# Tuning a minibinder against glutathione peroxidase, one side chain at a time

The target, glutathione peroxidase: MRKFGLVLLLCVAAGMSWAATKSIYDFTMRSIDGEQVSLGKFKGKVVLVVNVASKCGFTPQYSGLESLYEKYKDKGFVIVGVPANNFMQQEPGTDAEIKKFCTNKYNVSFPMMSKVSVLGDDKTPLYQYLTSKDTDPEFAGDIKWNFTKFLFDRNGKPVARFEPEVKPDSPEVEQAVQSALGQ

The starting design, a 69-residue minibinder: LEEEIRRLERLIRKLNGDMEKTIALAERADDAGDDRLKAEAYDTIAKQDIVLMKRMVLLRELRRRLAAQ

A model of the two together, with the target as the first chain:
């Protein structure tokens, strides 16, 4: 009985202590059109997640994001745009207004989500995951501003974080996307 | 610390007001098809946003310090 109880305890500890780390595929978001979107639909793709805004000095980065998406989408690349109003209220519009803006001004064709919070006590579960040392230790830290970028490989592993000033069509970002795609 | 926070809040409000004017200029340039003025206005907004970002990051830190007292 003592030896069997010890073996059972070791088996339980080994099996339970290695519970899988949550990945981006475990999150569901609302699209800008109001539909539920499981991020699990992007399994096998390289994913760039970007918090965006319509009234920011970096808003012209939509053009570089669209160019990057068009160049690599057929190789298994996707961009997920996440509108957020956390930074000086630079995204005040409704989802319909945001969609109209980015489509008409920048021809955005990559998936856009419903507006959410990316900072503070009410940040969406995806951004709790991205910014926490417990879940994303290499790229943790609060979102500082609009157009912060997180890159994930084809297995949903975070592989890069780019601060707002880094242009999406820069050699740094494009080389990271190419590298992740070649995995 | 409170006085420092209030001074920073005033600086942020002034910069945000200035940036709203530059955004309005950029929107008028876009509507008029004036690509050079549009580019110049967006360059100005980008510089204003970098300063605003740095001030907001500092303000969040100062508020955290105040709350810890």
């Amino acid at each position: 009985m003592r030896k069997f109880g010890l073996v059972l305890l070791l088996c339980v500890a080994a099996g339970m202590s290695w519970a899988a780390t949550k990945s981006i595929y475990d999150f569901t978001m609302r699209s800008i059109d109001g539909e539920q979107v499981s991020l699990g639909k992007f399994k096998g793709k390289v994913v760039l997640v970007v918090n965006v805004a319509s009234k920011c000095g970096f808003t012209p980065q939509y053009s570089g994001l669209e160019s990057l998406y068009e160049k690599y989408k057929d190789k298994g690349f996707v961009i997920v745009g996440v509108p957020a109003n956390n930074f000086m209220q630079q995204e005040p519009g409704t989802d319909a207004e945001i969609k109209k803006f980015c489509t008409n001004k920048y021809n955005v064709s990559f998936p856009m989500m419903s507006k959410v919070s990316v900072l503070g006590d009410d940040k969406t579960p995806l951004y709790q995951y991205l910014t926490s040392k417990d879940t994303d230790p290499e790229f943790a830290g609060d979102i500082k501003w609009n157009f912060t970028k997180f890159l994930f490989d084809r297995n949903g592993k975070p592989v890069a974080r780019f601060e707002p000033e880094v242009k999406p069509d820069s050699p740094e970002v494009e080389q990271a996307v190419q590298s992740a795609l070649g995995q | 610390l409170e006085e420092e926070i209030r001074r920073l809040e005033r600086l942020i409000r002034k910069l945000n007001g200035d940036m709203e004017k530059t955004i309005a200029l950029a929107e008028r340039a876009d509507d008029a098809g004036d690509d050079r003025l549009k580019a110049e206005a967006y360059d100005t907004i980008a510089k204003q946003d970098i300063v605003l970002m740095k001030r907001m990051v500092l303000l969040r830190e100062l508020r955290r310090r105040l709350a810890a007292q």

The site is built mostly from target loops, which carry K55, G57, M88, Q90, K144 and W145, with F58, P60 and K105 contributed by helices. The binder meets it with two helices. Helix 1 touches target M88 and K105, while helix 2 runs from target P60 past W145 to L119.

All structures and outcomes here are computed, with each effect judged by a structure prediction model's score for the interface and none measured in a lab. Each variant is made from the current lead, the best design so far, and compared with it.

## 1. What does E to K at position 20 do?

Binder E20 sits on helix 1 and has no lasting contact with the target.

Prediction: The variant ranks better, so K20 is carried forward. The lysine finds no steady partner either, although binder M53 now reaches target P164. The charge reversal may act indirectly, through overall electrostatics or the way the helices settle.

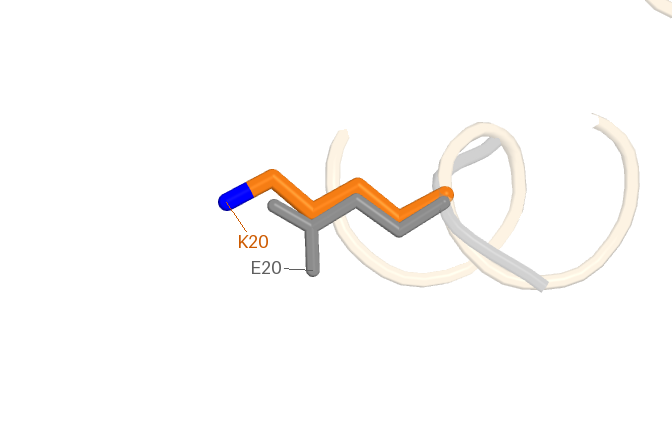
E to K at position 20, with the old side chain gray and the new one orange; target residues, blue in the close-ups, are too distant to appear here. In every panel, a dashed line is a polar contact in that particular model; the discussion ignores those that don't recur across predictions.

## 2. How does R to E at position 64 fare?

This reverses a charge on helix 2, where binder R64 has no regular target partner.

Prediction: Predicted binding is weaker, and R64 stays. The new glutamate lies near target D142, so repulsion between like charges is the likely cost.

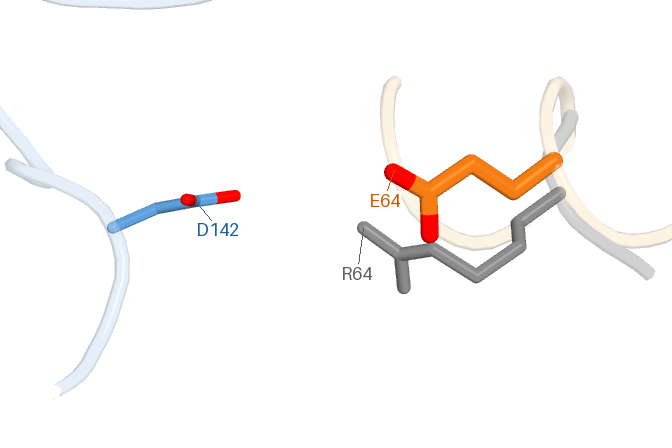
R to E at position 64, beside target D142.

## 3. What follows from M to L at position 53?

Binder M53, on helix 2, rests against target K144, W145 and P164.

Prediction: Leucine is inferior by the score and is dropped. Of those partners it keeps only W145, and binder I50 also loses target F58. Leucine is similarly hydrophobic, but its shorter, branched shape probably cannot span the same patch.

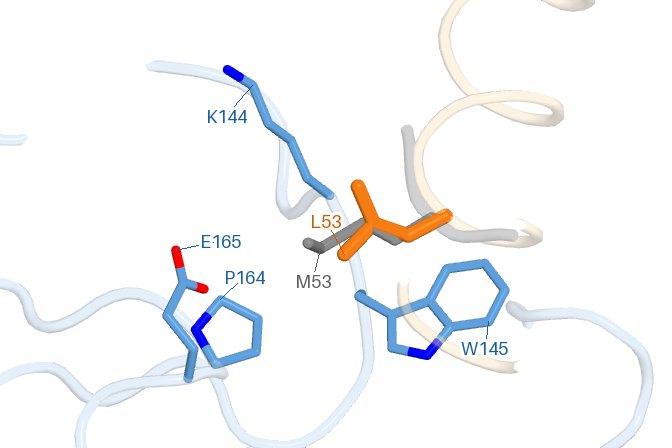
M to L at position 53, with target K144, W145, P164 and E165.

## 4. What happens with D to F at position 49?

Binder D49, on helix 2, lies against target G57 and W145. It hydrogen-bonds to the G57 backbone and to target Q90 and W145.

Prediction: The result is a large predicted loss, and the current lead stands. The binder shifts, placing the ring against target F58, P164 and E165. Helix 1 rearranges its contacts and loses the salt bridges from binder E27 to target K55 and from binder D30 to target K105. The aspartate's hydrogen bonds appear to hold the binder in register.

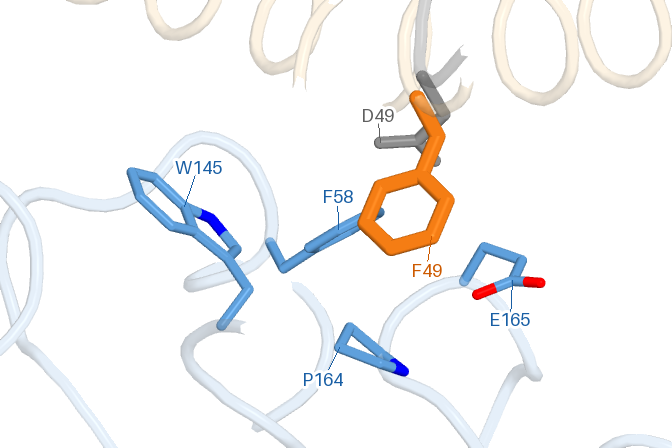
D to F at position 49, with the old binder laid onto the new pose near target F58, W145, P164 and E165.

## 5. What about D to L at position 49?

A smaller hydrophobic side chain now replaces the aspartate that bonds to target G57, Q90 and W145.

Prediction: This variant ranks worse than the current lead and is set aside. The binder adopts a different pose, with leucine against target F58, W145 and P164. Again, nonpolar contact seems a poor trade for the hydrogen bonds.

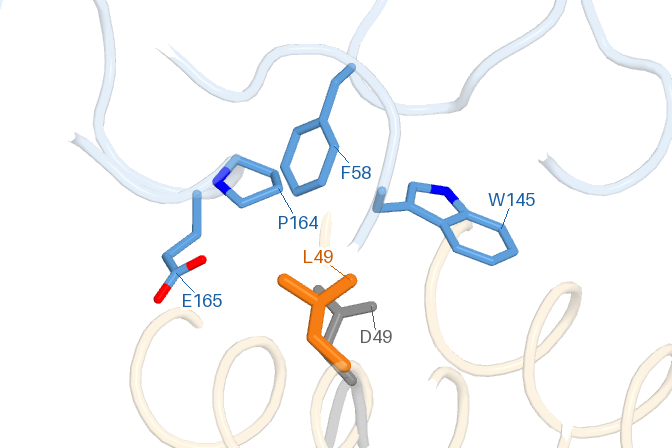
D to L at position 49, with the old binder laid onto the new pose near target F58, W145, P164 and E165.

## 6. How does M to Y at position 53 compare?

An aromatic ring takes the place of the flexible methionine touching target K144, W145 and P164.

Prediction: Predicted binding is much weaker, so M53 remains. Tyrosine keeps those partners and adds a hydrogen bond to target E165, so the contacts do not explain the drop. Together with the leucine result, this suggests that a slim, adaptable chain fits best here.

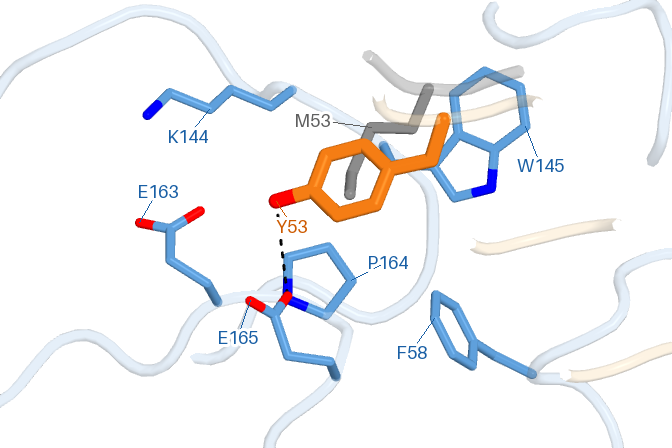
M to Y at position 53, among target F58, K144, W145, E163, P164 and E165.

## 7. What does D to P at position 49 do?

Proline enters helix 2 where the aspartate bonds to target G57, Q90 and W145.

Prediction: The change is predicted to be deleterious and is not kept. Proline touches target G57 and F58 but makes none of those hydrogen bonds, and it may strain the helix. New contacts elsewhere, including a salt bridge from binder R64 to target D142, apparently cannot compensate, and binder E27 loses its bridge to target K55.

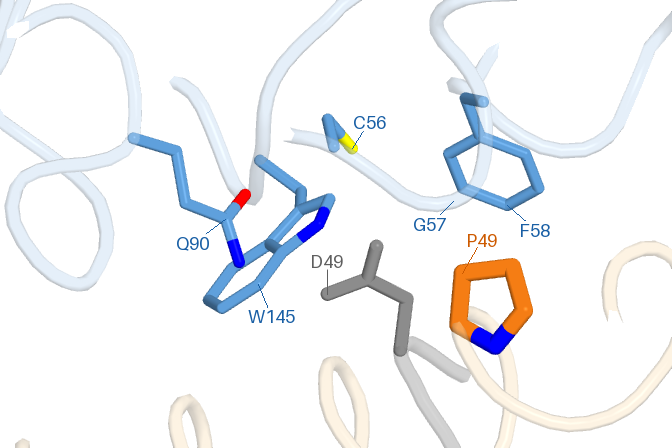
D to P at position 49, with target C56, G57, F58, Q90 and W145.

## 8. What comes of E to S at position 27?

In the current lead, E27 on helix 1 forms a salt bridge with target K55.

Prediction: Serine brings a predicted loss, and E27 stays. The short, neutral side chain has no stable target contact. Farther away, binder R60 gains a hydrogen bond to the backbone of target K144, while binder M53 loses touch with that lysine. The missing charge pair is the simplest explanation.

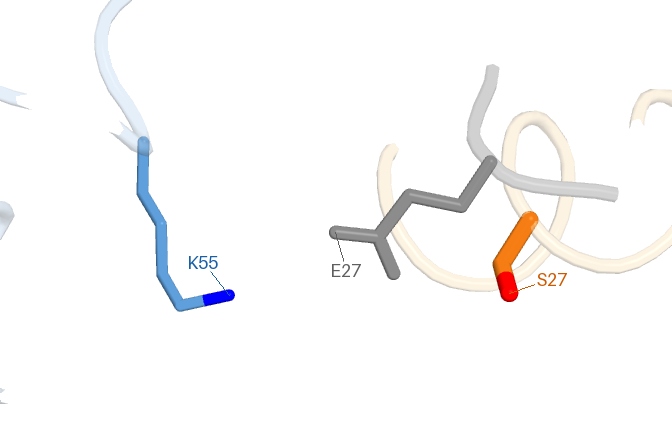
E to S at position 27, beside target K55.

## 9. How does D to S at position 18 fare?

Binder D18, another acidic residue on helix 1, makes no persistent contact with the target.

Prediction: The variant ranks far better and becomes the current lead, carrying S18 and K20. Serine has no steady target partner either, and binder D49 loses its packing against target G57 while keeping the hydrogen bond. These contacts do not account for the gain. Removing negative charge might help, as it might at position 20.

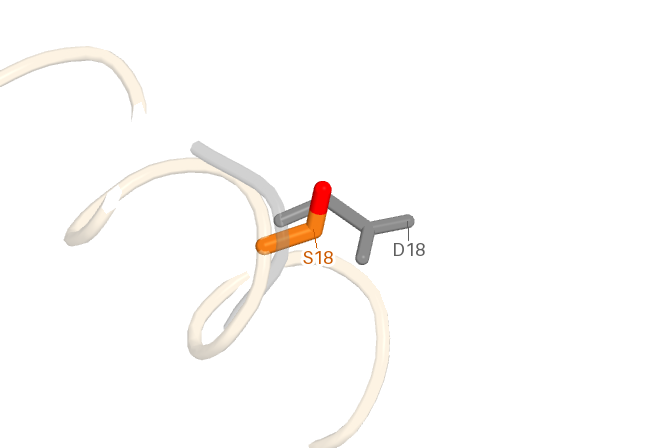
D to S at position 18, with no target residue close enough to draw.

## 10. What happens with R to W at position 60?

Binder R60, toward the end of helix 2, leans on target L119.

Prediction: Tryptophan is far inferior by the score, so R60 is retained. The ring only grazes target L119, and binder M53 loses target K144, although binder D49 regains its packing on target G57. A broad, rigid ring probably cannot follow the path of arginine's flexible chain.

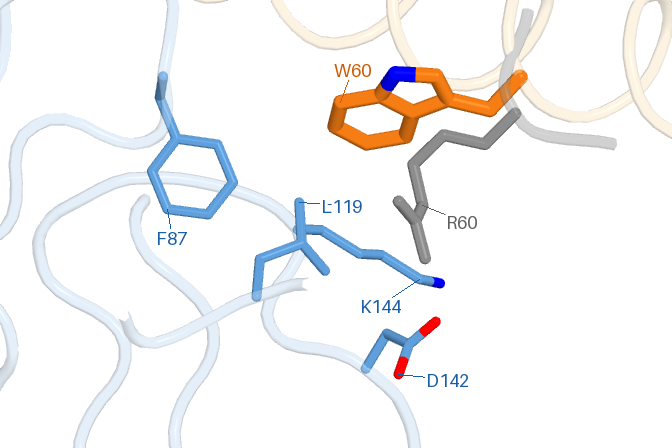
R to W at position 60, with target F87, L119, D142 and K144.

## 11. What does L to W at position 52 do?

In the current lead, L52 on helix 2 sits against target W145.

Prediction: The change is predicted to be strongly deleterious, and leucine stays. The new ring touches target M88 and W145, as does binder M19. However, binder I12 and M56 lose target M88, and binder D49 loses its hydrogen bond to target Q90. The added bulk seems to gain contact by displacing its neighbours.

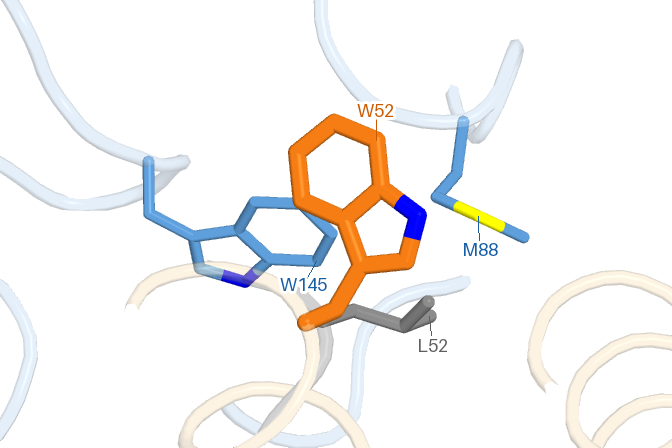
L to W at position 52, with target M88 and W145.

## 12. How does I to A at position 45 compare?

Binder I45, on helix 2, presses against the target loop at G57.

Prediction: Predicted binding is stronger, and A45 joins S18 and K20 in the current lead. Alanine scarcely reaches target G57, but binder M19 now meets target Q90 and binder I23 meets target C56. Trimming this side chain may let helix 1 settle closer to the loops.

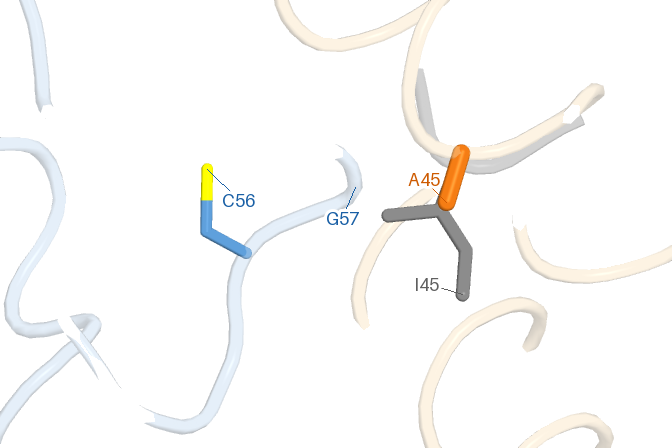
I to A at position 45, beside target C56 and G57.

## 13. What follows from V to T at position 57?

Binder V57, on helix 2, contacts target K144. Threonine has a similar shape, with a hydroxyl replacing a methyl group.

Prediction: The change is predicted to be neutral and is not carried forward. Threonine only brushes target K144, which suggests that the valine's contact contributes little.

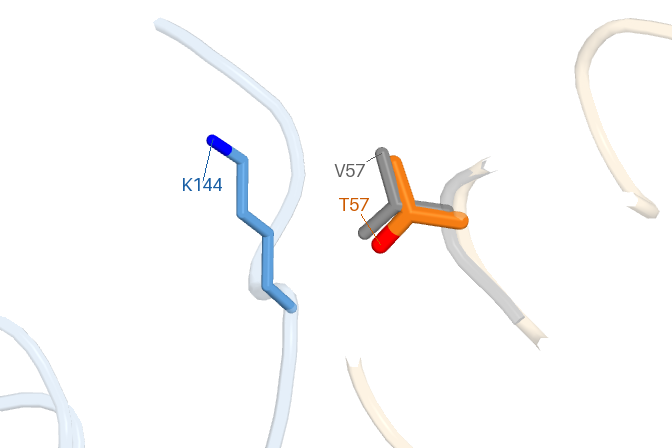
V to T at position 57, beside target K144.

## 14. What comes of D to N at position 30?

Binder D30, on helix 1, lies against target K105 and forms a salt bridge with it. Asparagine is similar in size but uncharged.

Prediction: The variant ranks far worse, so D30 stays. The model cannot place this binder with confidence, leaving no new contacts to interpret. Because shape changes so little, the negative charge is probably what matters.

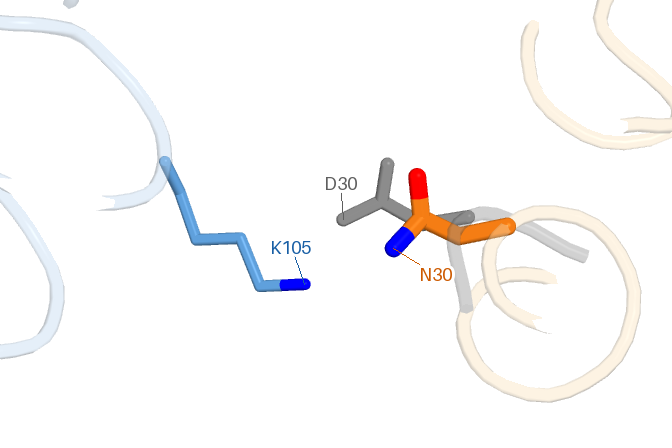
D to N at position 30, with the variant laid onto the earlier design's pose beside target K105.

## 15. What does D to F at position 49 do in the current lead?

This change returns with S18 and A45 in place. Binder D49 still hydrogen-bonds to target Q90, W145 and the G57 backbone, and rests against W145.

Prediction: Once more there is a large predicted loss, and D49 is kept. This time no reliable pose emerges. The design apparently still depends on the aspartate's polar network.

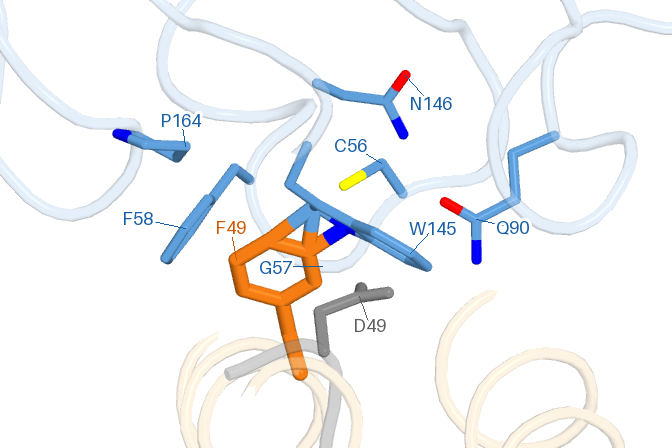
D to F at position 49, with target C56, G57, F58, Q90, W145, N146 and P164.

## 16. How does M to A at position 56 fare?

Binder M56, on helix 2, spans target M88 and W145.

Prediction: The variant ranks about the same, leaving the current lead in place. Alanine keeps target W145 and gives up M88. The methionine's extra reach seems dispensable, perhaps because helix 1 also covers target M88.

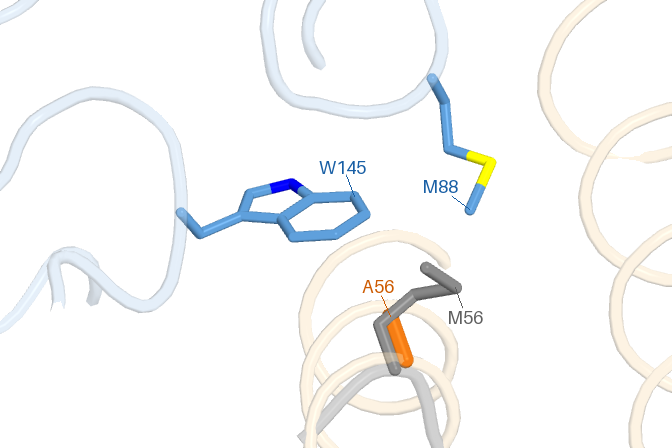
M to A at position 56, with target M88 and W145.

## 17. What happens with A to E at position 46?

Binder A46, on helix 2, is tucked against target G57 and F58.

Prediction: Predicted binding is essentially unchanged, and A46 remains. Glutamate keeps target F58, loses G57 and forms a salt bridge with target K167. The new pairing may only offset the lost contact and the cost of drawing a charge partly out of water.

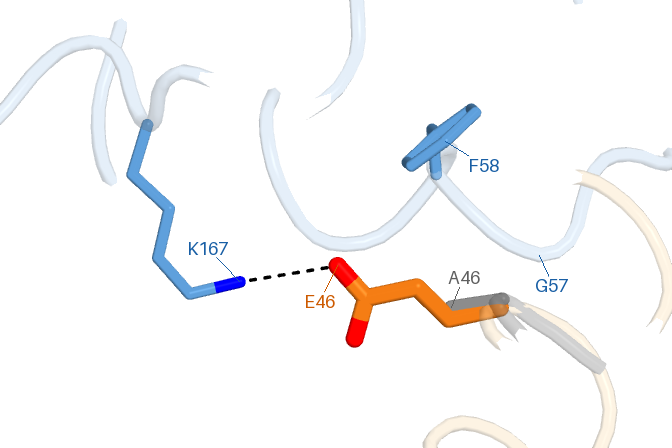
A to E at position 46, with target G57, F58 and K167.

## The resulting design

The best design overall: LEEEIRRLERLIRKLNGSMKKTIALAERADDAGDDRLKAEAYDTAAKQDIVLMKRMVLLRELRRRLAAQ

It combines E to K at position 20, D to S at position 18 and I to A at position 45. It ranks far better than the start, and its interface is predicted with confidence.

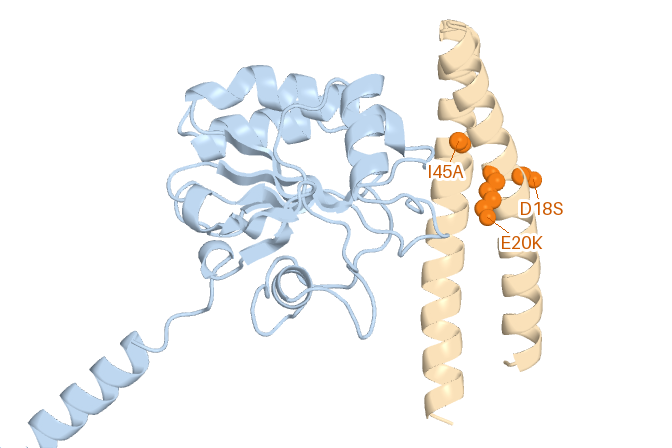
The whole final complex, with the target pale blue, the binder pale orange and the side chains that differ from the start as orange spheres.

## What this target wants from a binder

The predictions favor a polar anchor with well-fitted packing around it. The anchor is binder D49, hydrogen-bonded to target Q90, W145 and the G57 backbone. Nearby, they favor leucine at binder position 52 and flexible methionine at 53 against target W145, with arginine at 60 reaching target L119. On helix 1, they favor acidic side chains at positions 27 and 30, paired with target K105 in the case of D30 and K55 in the case of E27.

Small alanine is preferred to isoleucine at binder position 45, facing target G57. Serine at 18 and lysine at 20 are also favored, though neither has a steady target contact. Binder positions 46, 56 and 57 tolerate the changes tried.

The predictions argue against nonpolar replacements for binder D49, bulky aromatic rings at 52, 53 or 60, leucine at 53, loss of charge at 27 or 30, and an acid at 64 near target D142.